Mutating a minibinder against a Bacillales CopG domain protein

The target was a ribbon-helix-helix CopG domain-containing protein from Bacillales: MKELTFKSYDQFLQFNEHKAMEKAIMKGLQGDELVKFKLEFLQRAKTMWKEYDCDLWIQKHGYVIINVWKDGSGKRKVTRGRPKKLDSEKYLHTVHVRLDEETYRQLTNHCQENQIDVSEAIRVLIKTL

The starting binder had 63 residues: SIEYYVFMAGKWRRAERWEEYDEEDGARIIVYEFRSDSNNVYQLRIREVNGEARVSLAVPDPD

The two are predicted to dock like this:
């Protein structure tokens, strides 16, 4: 996996234009085939930029970091599985659920009775499973 | 069971979540894998180093 940092869309496009040419030469493409390959390569890169909200990342942080993998190497890997935790990192996961009216009422009543927020109530209830 | 979501390109997308551990520096990497509207597989990768989180995106190599 190769890590790339971009500070602008123009920098990203320039990198991908260079990359597209390199790949086209390696494939032995010439003439119209080379032009077509470069256009399609760049179009896929532009699609990825949009689908990742990369403009938003640039707006918020001044850069975007993109990791590139080949041959499915970015597929799920389970190495050791046990993270080193700091106290401030106890609650790392977010879930979204849809509740019917009765279940929602039961949950909010429980929260009021115990003076806890919804997140804590869900954590406690899951622990009793 | 617990389901994970990421907000990407204007909507919440169902994701698979797992953890990786970098063998070189021991960094914990949390991975959220999801599919785009064009059905490409993408990952958000969250790497923790010295109590600071570094977020990156992972994409297939565009041939």
């Amino acid at each position: 996996m190769k890590e790339l940092t971009f500070k602008s869309y123009d920098q990203f496009l320039q990198f991908n234009e260079h990359k597209a040419m390199e790949k086209a030469i390696m494939k032995g493409l010439q003439g119209d085939e080379l032009v077509k390959f470069k256009l399609e390569f760049l179009q896929r890169a532009k699609t990825m930029w949009k689908e990742y909200d990369c403009d938003l990342w640039i707006q918020k942080h001044g850069y975007v970091i993109i990791n590139v993998w080949k041959d499915g190497s970015g597929k799920r890997k389970v190495t050791r599985g046990r993270p080193k935790k700091l106290d401030s990192e106890k609650y790392l996961h977010t879930v979204h659920v849809r509740l019917d009216e009765e279940t929602y009422r039961q949950l909010t009543n429980h929260c009021q009775e115990n003076q806890i927020d919804v997140s804590e109530a869900i954590r406690v209830l899951i622990k009793t499973l | 069971s617990i389901e994970y979501y990421v907000f990407m390109a204007g909507k919440w997308r169902r994701a698979e979540r797992w953890e990786e551990y970098d063998e070189e520096d021991g960094a914990r990497i949390i991975v959220y894998e999801f599919r785009s509207d064009s059905n490409n597989v993408y990952q958000l990768r969250i790497r923790e180093v010295n109590g600071e989180a570094r977020v990156s995106l992972a994409v297939p190599d565009p041939d």

The site combined a target strand, V64 to V68, with a helical surface carrying M48, E51, Y52 and W57. The binder's sixth strand and the loop after it paired with that target strand through backbone hydrogen bonds. Binder M8, F34, Y42 and L57 gathered around target Y52, while binder S36, S38 and Y42 hydrogen-bonded to target E51. All structures and binding outcomes here were computed, and none was measured.

Each variant was built on the working design, meaning the best one so far, and its mutations were carried forward only if it ranked better. All mutations were in the binder.

The first variant was V55P/V59Y/D61Y. V55, in the sixth strand, rested on target W57. In the following loop, V59 lay against target M48, Y52 and V68, and D61 formed a salt bridge with target K23 and a backbone pairing with target W69. Predicted affinity was much higher, and this became the working design. The binder shifted, with P55 still on target W57 and Y59 keeping target M48 and a backbone pairing with target N67. Y61 hydrogen-bonded to target N16 and met target F41 and V68, while binder A9 lost its contacts. The tyrosines may have covered the largely nonpolar surface better, and proline may have stiffened the backbone, but their contributions could not be separated.

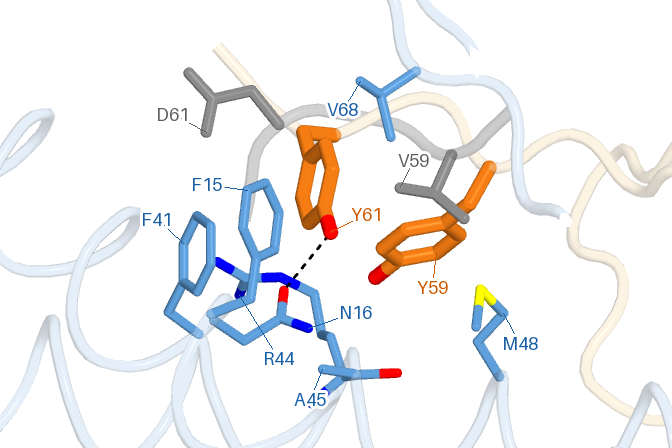
V59Y and D61Y, with old side chains in gray, new ones in orange and target residues, including N16, F41, M48 and V68, in blue. Each close-up shows one of several predicted models, with close polar atoms joined by dashes; the text counts only contacts that most of the models share.

Next came W18Y/N40R. W18, in the third strand, now only grazed target R76, and N40, in the fifth, only grazed target E51. The variant ranked better, and both mutations were kept. In the adjusted pose, Y18 brushed target T79 and R40 lay against target R44. Arginines can stack despite their shared charge, which might have helped. However, binder D37 also came near the like-charged target E51, so the contacts did not clearly explain the gain.

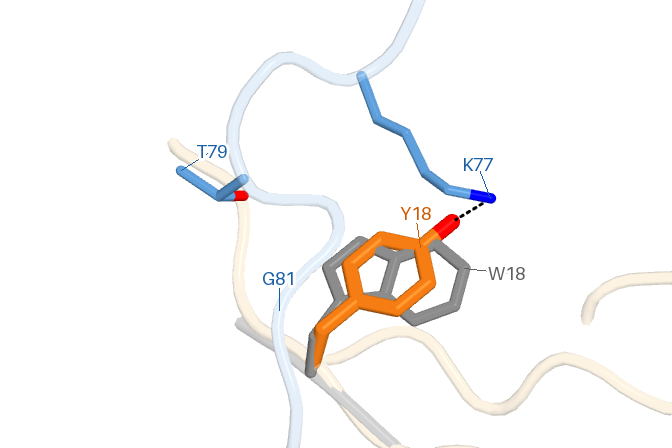
W18Y near target K77, T79 and G81, with the old binder superimposed on the new pose.

E33Y/A53S changed positions in the fourth and sixth strands, neither in regular contact with the target. It was computed to be favorable and became the working design. The pose moved again, although neither Y33 nor S53 made a lasting contact. An indirect effect was plausible, since tyrosine generally suits a strand better than glutamate does.

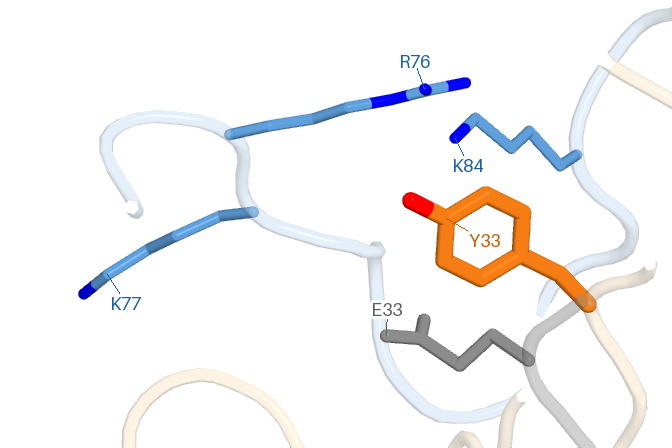
E33Y, shown with target R76, K77 and K84.

In R35Q/D37K, the old R35 in the fourth strand had no steady partner, and the loop residue D37 just reached target E51. The result was a large predicted loss, and the variant could not be placed reliably on the target. A lysine near a glutamate looks attractive on paper, but D37 sat between binder S36 and S38, both hydrogen-bonded to target E51. Aspartate often stabilizes turns, so replacing it may have disturbed that loop.

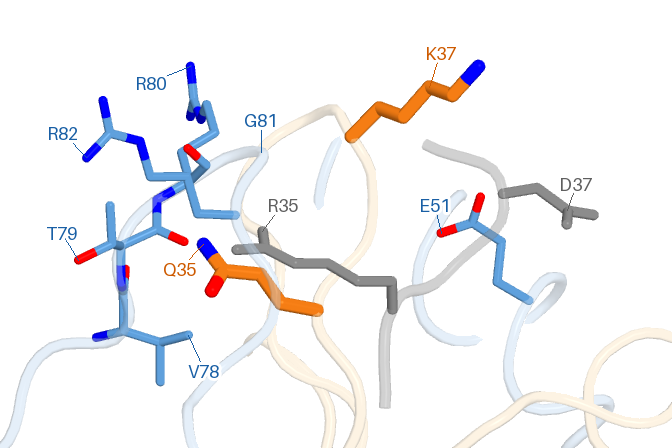
R35Q/D37K overlaid on the earlier design's pose, with target E51 and V78 to R82.

M8R/Y18R/R47K altered three strands. M8 touched target Y52, Y18 by now rested on target D87, and R47 had a salt bridge to target E3. This variant scored far below the working design and gave no dependable pose. Putting a charge into the nonpolar group around target Y52 was one possible cost, though losing the ring at 18 or arginine's reach at 47 could also have mattered.

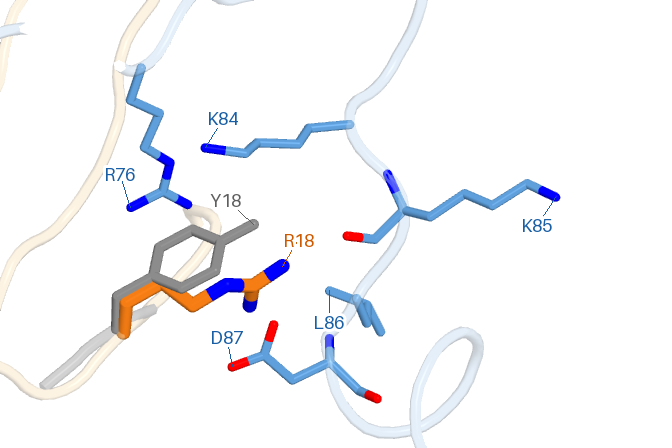
Y18R placed on the earlier design's pose, near target R76, L86 and D87.

E16D/Y59M shortened E16, a third-strand residue touching target L86, and replaced Y59. In the working design's current pose, Y59 hydrogen-bonded to target N16 and nestled against target M48, I66 and V68. Predicted affinity was much lower, with the binding geometry uncertain. Methionine is nonpolar but has neither ring nor hydroxyl, so it probably could not do both of tyrosine's jobs. E16D may have added to the loss.

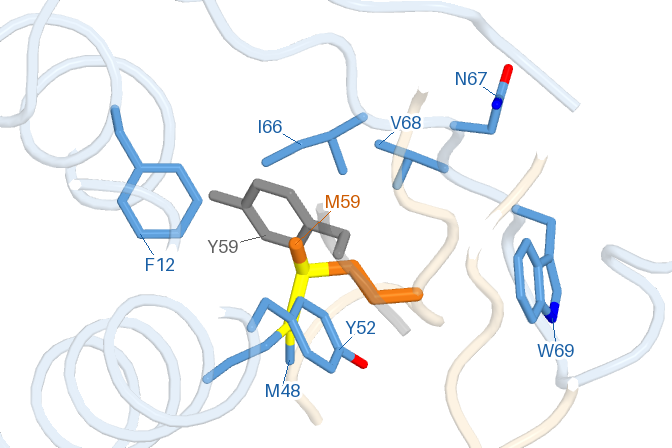
Y59M among target F12, M48, Y52, I66 and V68.

E16I/Y33F replaced the glutamate on target L86 and removed the hydroxyl from Y33, which had no regular partner. It ranked worse and was dropped. I16 and F33 made no steady contacts, and as the binder moved, Y59 met target A45 but lost target I66, V68 and the N16 hydrogen bond. The cost may therefore have arisen away from the mutations, through a change in how the binder sat.

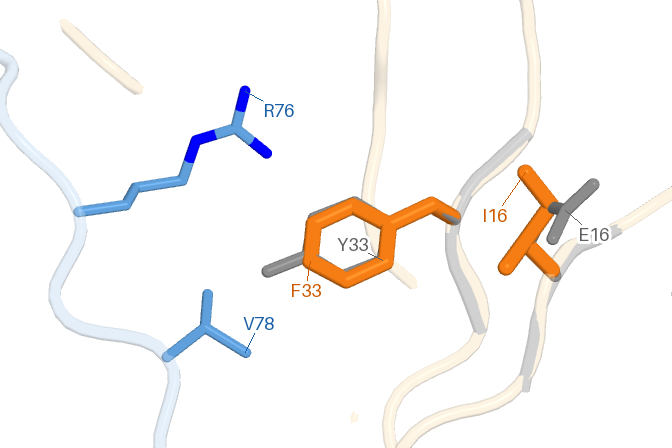
E16I/Y33F with target R76 and V78, the old binder superimposed on the new pose.

With E16V/R40Y, the contacts in question were E16 on target L86 and R40 on target R44. The pair was computed to be strongly unfavorable, and no trustworthy pose emerged. Removing the neighboring positive charges was not enough to give a gain. Valine, like isoleucine, may have been a poor substitute at 16, but there were no contacts to confirm this.

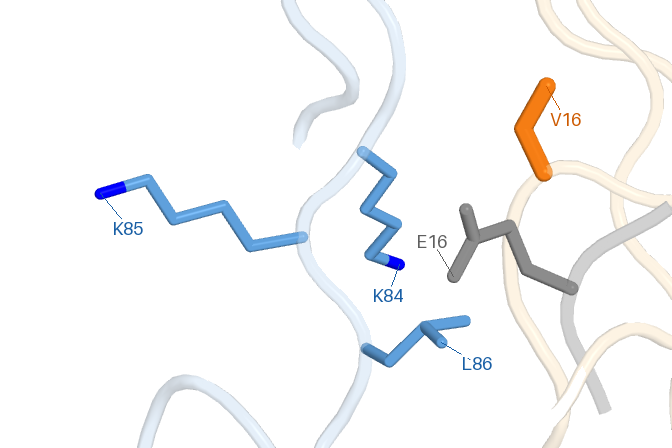
E16V overlaid on the earlier design's pose, beside target K84, K85 and L86.

Y33E/Y42L restored the original glutamate at noncontacting position 33 and changed Y42 in the fifth strand, which touched target M48, E51 and Y52 and hydrogen-bonded to that E51. A large predicted loss followed. E33 stayed out of contact, and L42 still touched target E51 and Y52 but lost target M48 and the hydrogen bond. Binder Y59 also moved toward target F12 and A45, giving up its bond to target N16. Leucine probably lacked the reach and polar tip needed here, although reversing part of an earlier gain could have contributed.

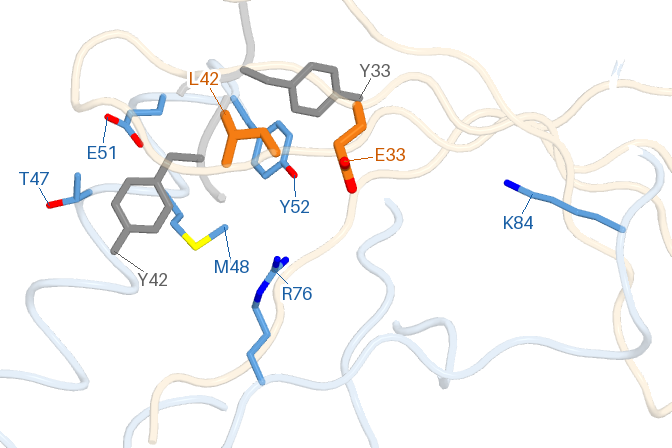
Y42L and Y33E, with target M48, E51, Y52, R76 and K84.

N39H/V41Y/P55V changed two fifth-strand residues without steady contacts and returned P55, on target W57, to valine. It ranked far worse. V55 still touched target W57, and H39 and V41 found no partners, but in the shifted pose binder F34 left target Y52 and binder R45 left target N67. Proline may have mattered more for the strand's shape than for its own contact, or the other mutations may have distorted the sheet.

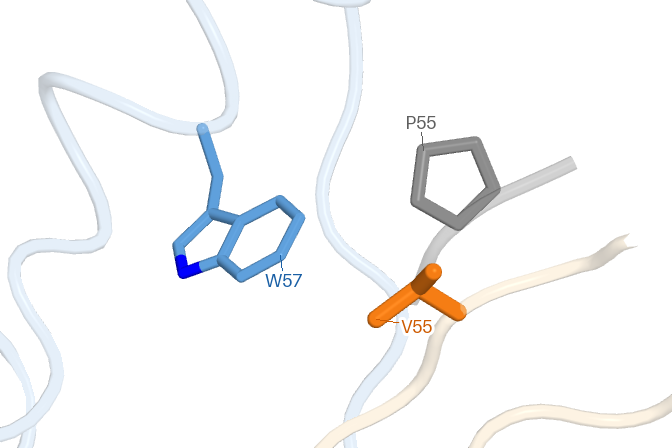
P55V next to target W57.

R40Q/Y59F removed the charge beside target R44 and the hydroxyl from the tyrosine bonded to target N16. Predicted affinity fell well below that of the working design, a large loss. Q40 had no lasting contact, while F59 settled among target F12, M48, W49, Y52, C54 and I66, and binder Y61 took over the bond to target N16. Extensive nonpolar packing thus did not ensure a better result. The hydroxyl at 59 may have held the loop in a better position, and the R40 contact may also have been useful.

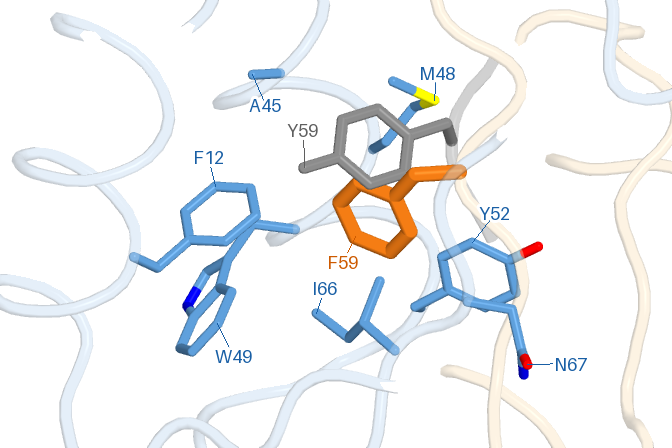
Y59F surrounded by target F12, M48, W49, Y52 and I66.

Y59V/Y61D put back the starting residues in the terminal loop. Y59 spanned target N16, M48, I66 and V68, and Y61 now lay along target W69, G74, K75 and R76. The reversion scored far below the working design, with no reliable placement. This suggested that one or both tyrosines contributed to the first gain, since keeping P55 did not make up for them.

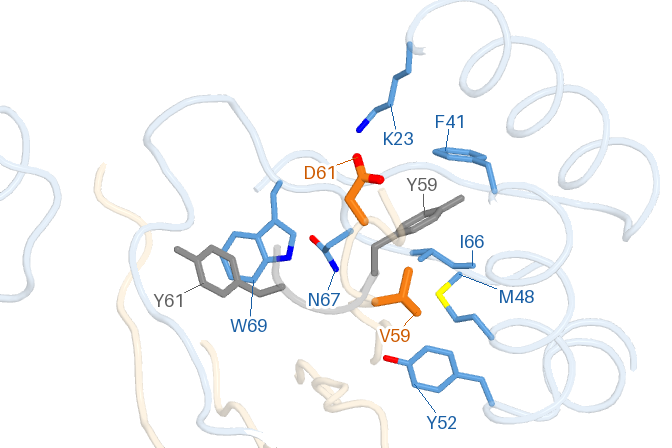
Y59V/Y61D on the earlier design's pose, with target K23, F41, M48 and W69.

Y42F/L57I/Y61W made three conservative swaps. Y42 hydrogen-bonded to target E51, and Y61 lay on the target loop around K75. L57 fitted against target Y52, W57 and V64 while its backbone paired with target I65 and N67. The combination was computed to be highly unfavorable, and its pose was unresolved. Phenylalanine cannot make tyrosine's hydrogen bond, isoleucine branches closer to the backbone than leucine, and tryptophan needs more room. Any of these could have been responsible.

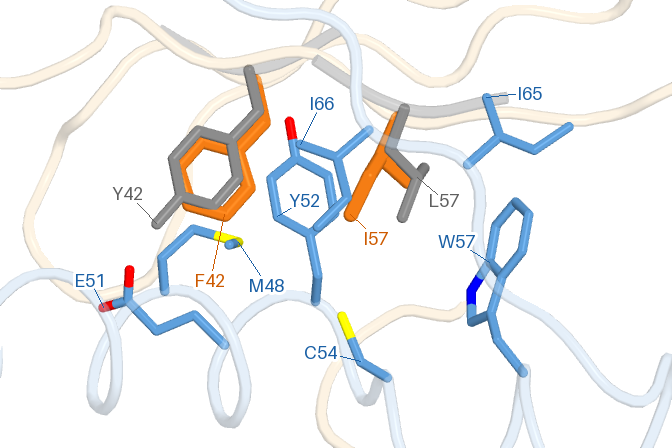
L57I and Y42F with target M48, E51, Y52, W57 and I65.

E16D/S38D/Y42F involved the residue on target L86 along with S38 and Y42, both hydrogen-bond partners of target E51. It ranked much worse and had no convincing pose. The mutations removed hydroxyl donors and put a negative charge near that glutamate, a likely mismatch, although E16D again complicated the reading.

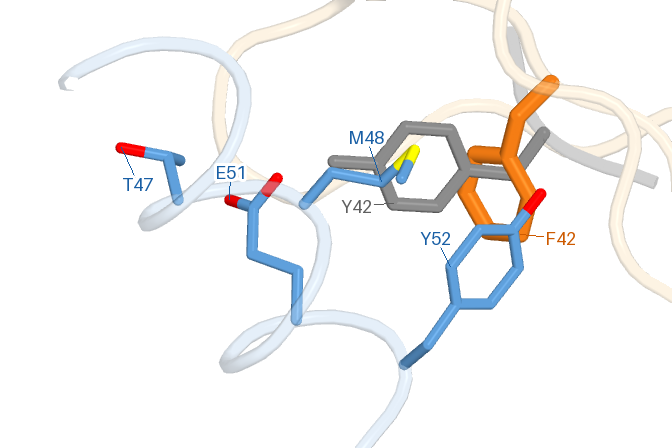
Y42F overlaid on the earlier design's pose, by target T47, M48, E51 and Y52.

In R54I/D63E, the sixth-strand R54 had formed a salt bridge with target E3 and leaned on target I65, whereas terminal D63 had no steady contact. Predicted affinity was far lower, and the binder's position was uncertain. Loss of the salt bridge seemed the likelier cause, because D63E only lengthened a free acidic side chain.

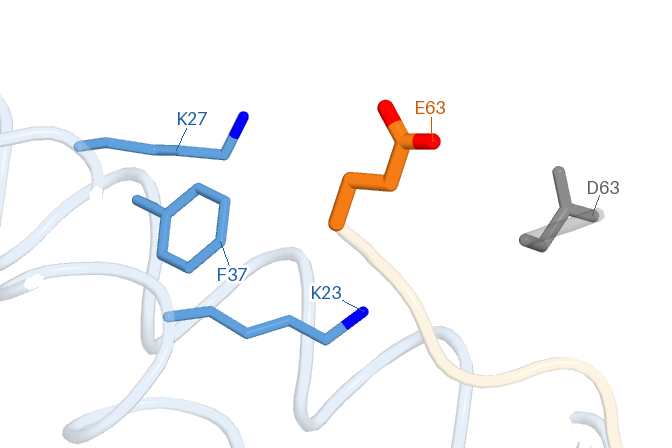
D63E placed on the earlier design's pose, with target K23, K27 and F37.

Y18R/R54Q/Y59F changed the residues that met target D87, E3 and N16, respectively. This was a large predicted loss, with no pose firm enough to interpret. Glutamine is polar but cannot form a salt bridge, and phenylalanine lacks the hydroxyl. Any attraction between R18 and target D87 apparently did not compensate.

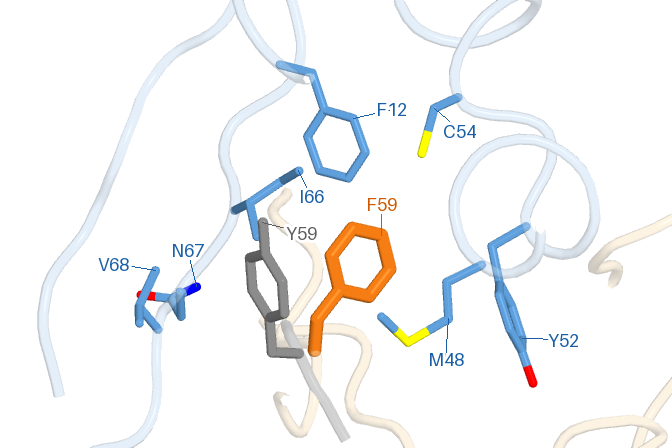
Y59F with target F12, M48, Y52, C54, I66 and V68.

Y59A/Y61F cut back the tyrosine lying between target N16, M48 and V68, and took the hydroxyl off the one beside target W69 and K75. The variant scored far below the working design and could not be positioned with confidence. Alanine probably left too much space unfilled at 59, and the separate effect of Y61F remained unknown.

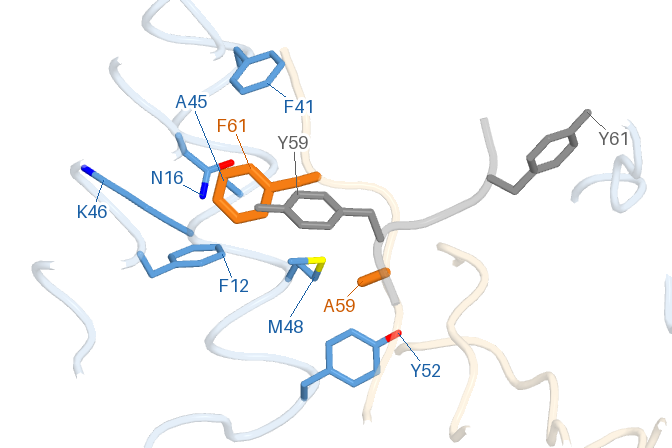
Y59A/Y61F on the earlier design's pose, with target F12, N16, F41 and M48.

The best design overall was the third variant, carrying W18Y/E33Y/N40R/A53S/V55P/V59Y/D61Y. It ranked far better than the start, and its interface was predicted with confidence.

Its sequence was: SIEYYVFMAGKWRRAERYEEYDEEDGARIIVYYFRSDSNRVYQLRIREVNGESRPSLAYPYPD

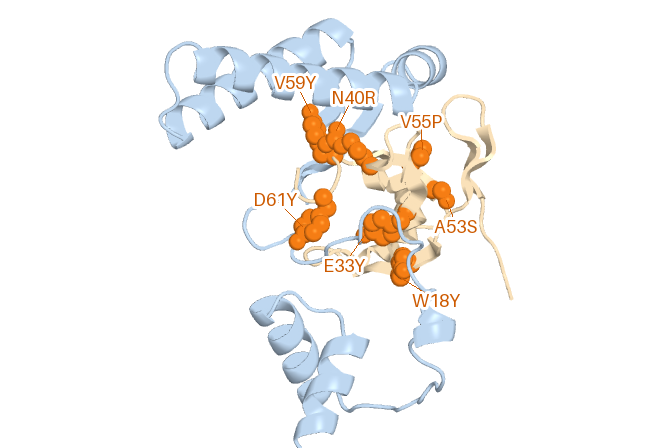
The whole final complex, with the target in pale blue, the binder in pale orange and side chains that differ from the start as orange spheres.

For this target, the predictions favored a binder strand paired with target I65 and N67, with leucine at 57 against target Y52, W57 and V64, proline at 55, and nonpolar M8 and F34 around target Y52. They favored tyrosine where packing and hydrogen bonding met: at 42 for target M48 and E51, and at 59 for target N16, M48, I66 and V68. Another tyrosine at 61 covered the neighboring target loop. Serines at 36 and 38 served target E51, and arginines at 47 and 54 served target E3. Binder E16, Y18, Y33, R40 and S53 belonged to the favored combination for less obvious reasons.

The predictions disfavored variants that shrank those tyrosines or removed their hydroxyls, neutralized position 54, put a charge at 8, or altered the charges in the loop facing target E51. Every variant combined mutations, so these preferences remained inferences, best supported at 42 and 59, where different replacements repeatedly accompanied large predicted losses.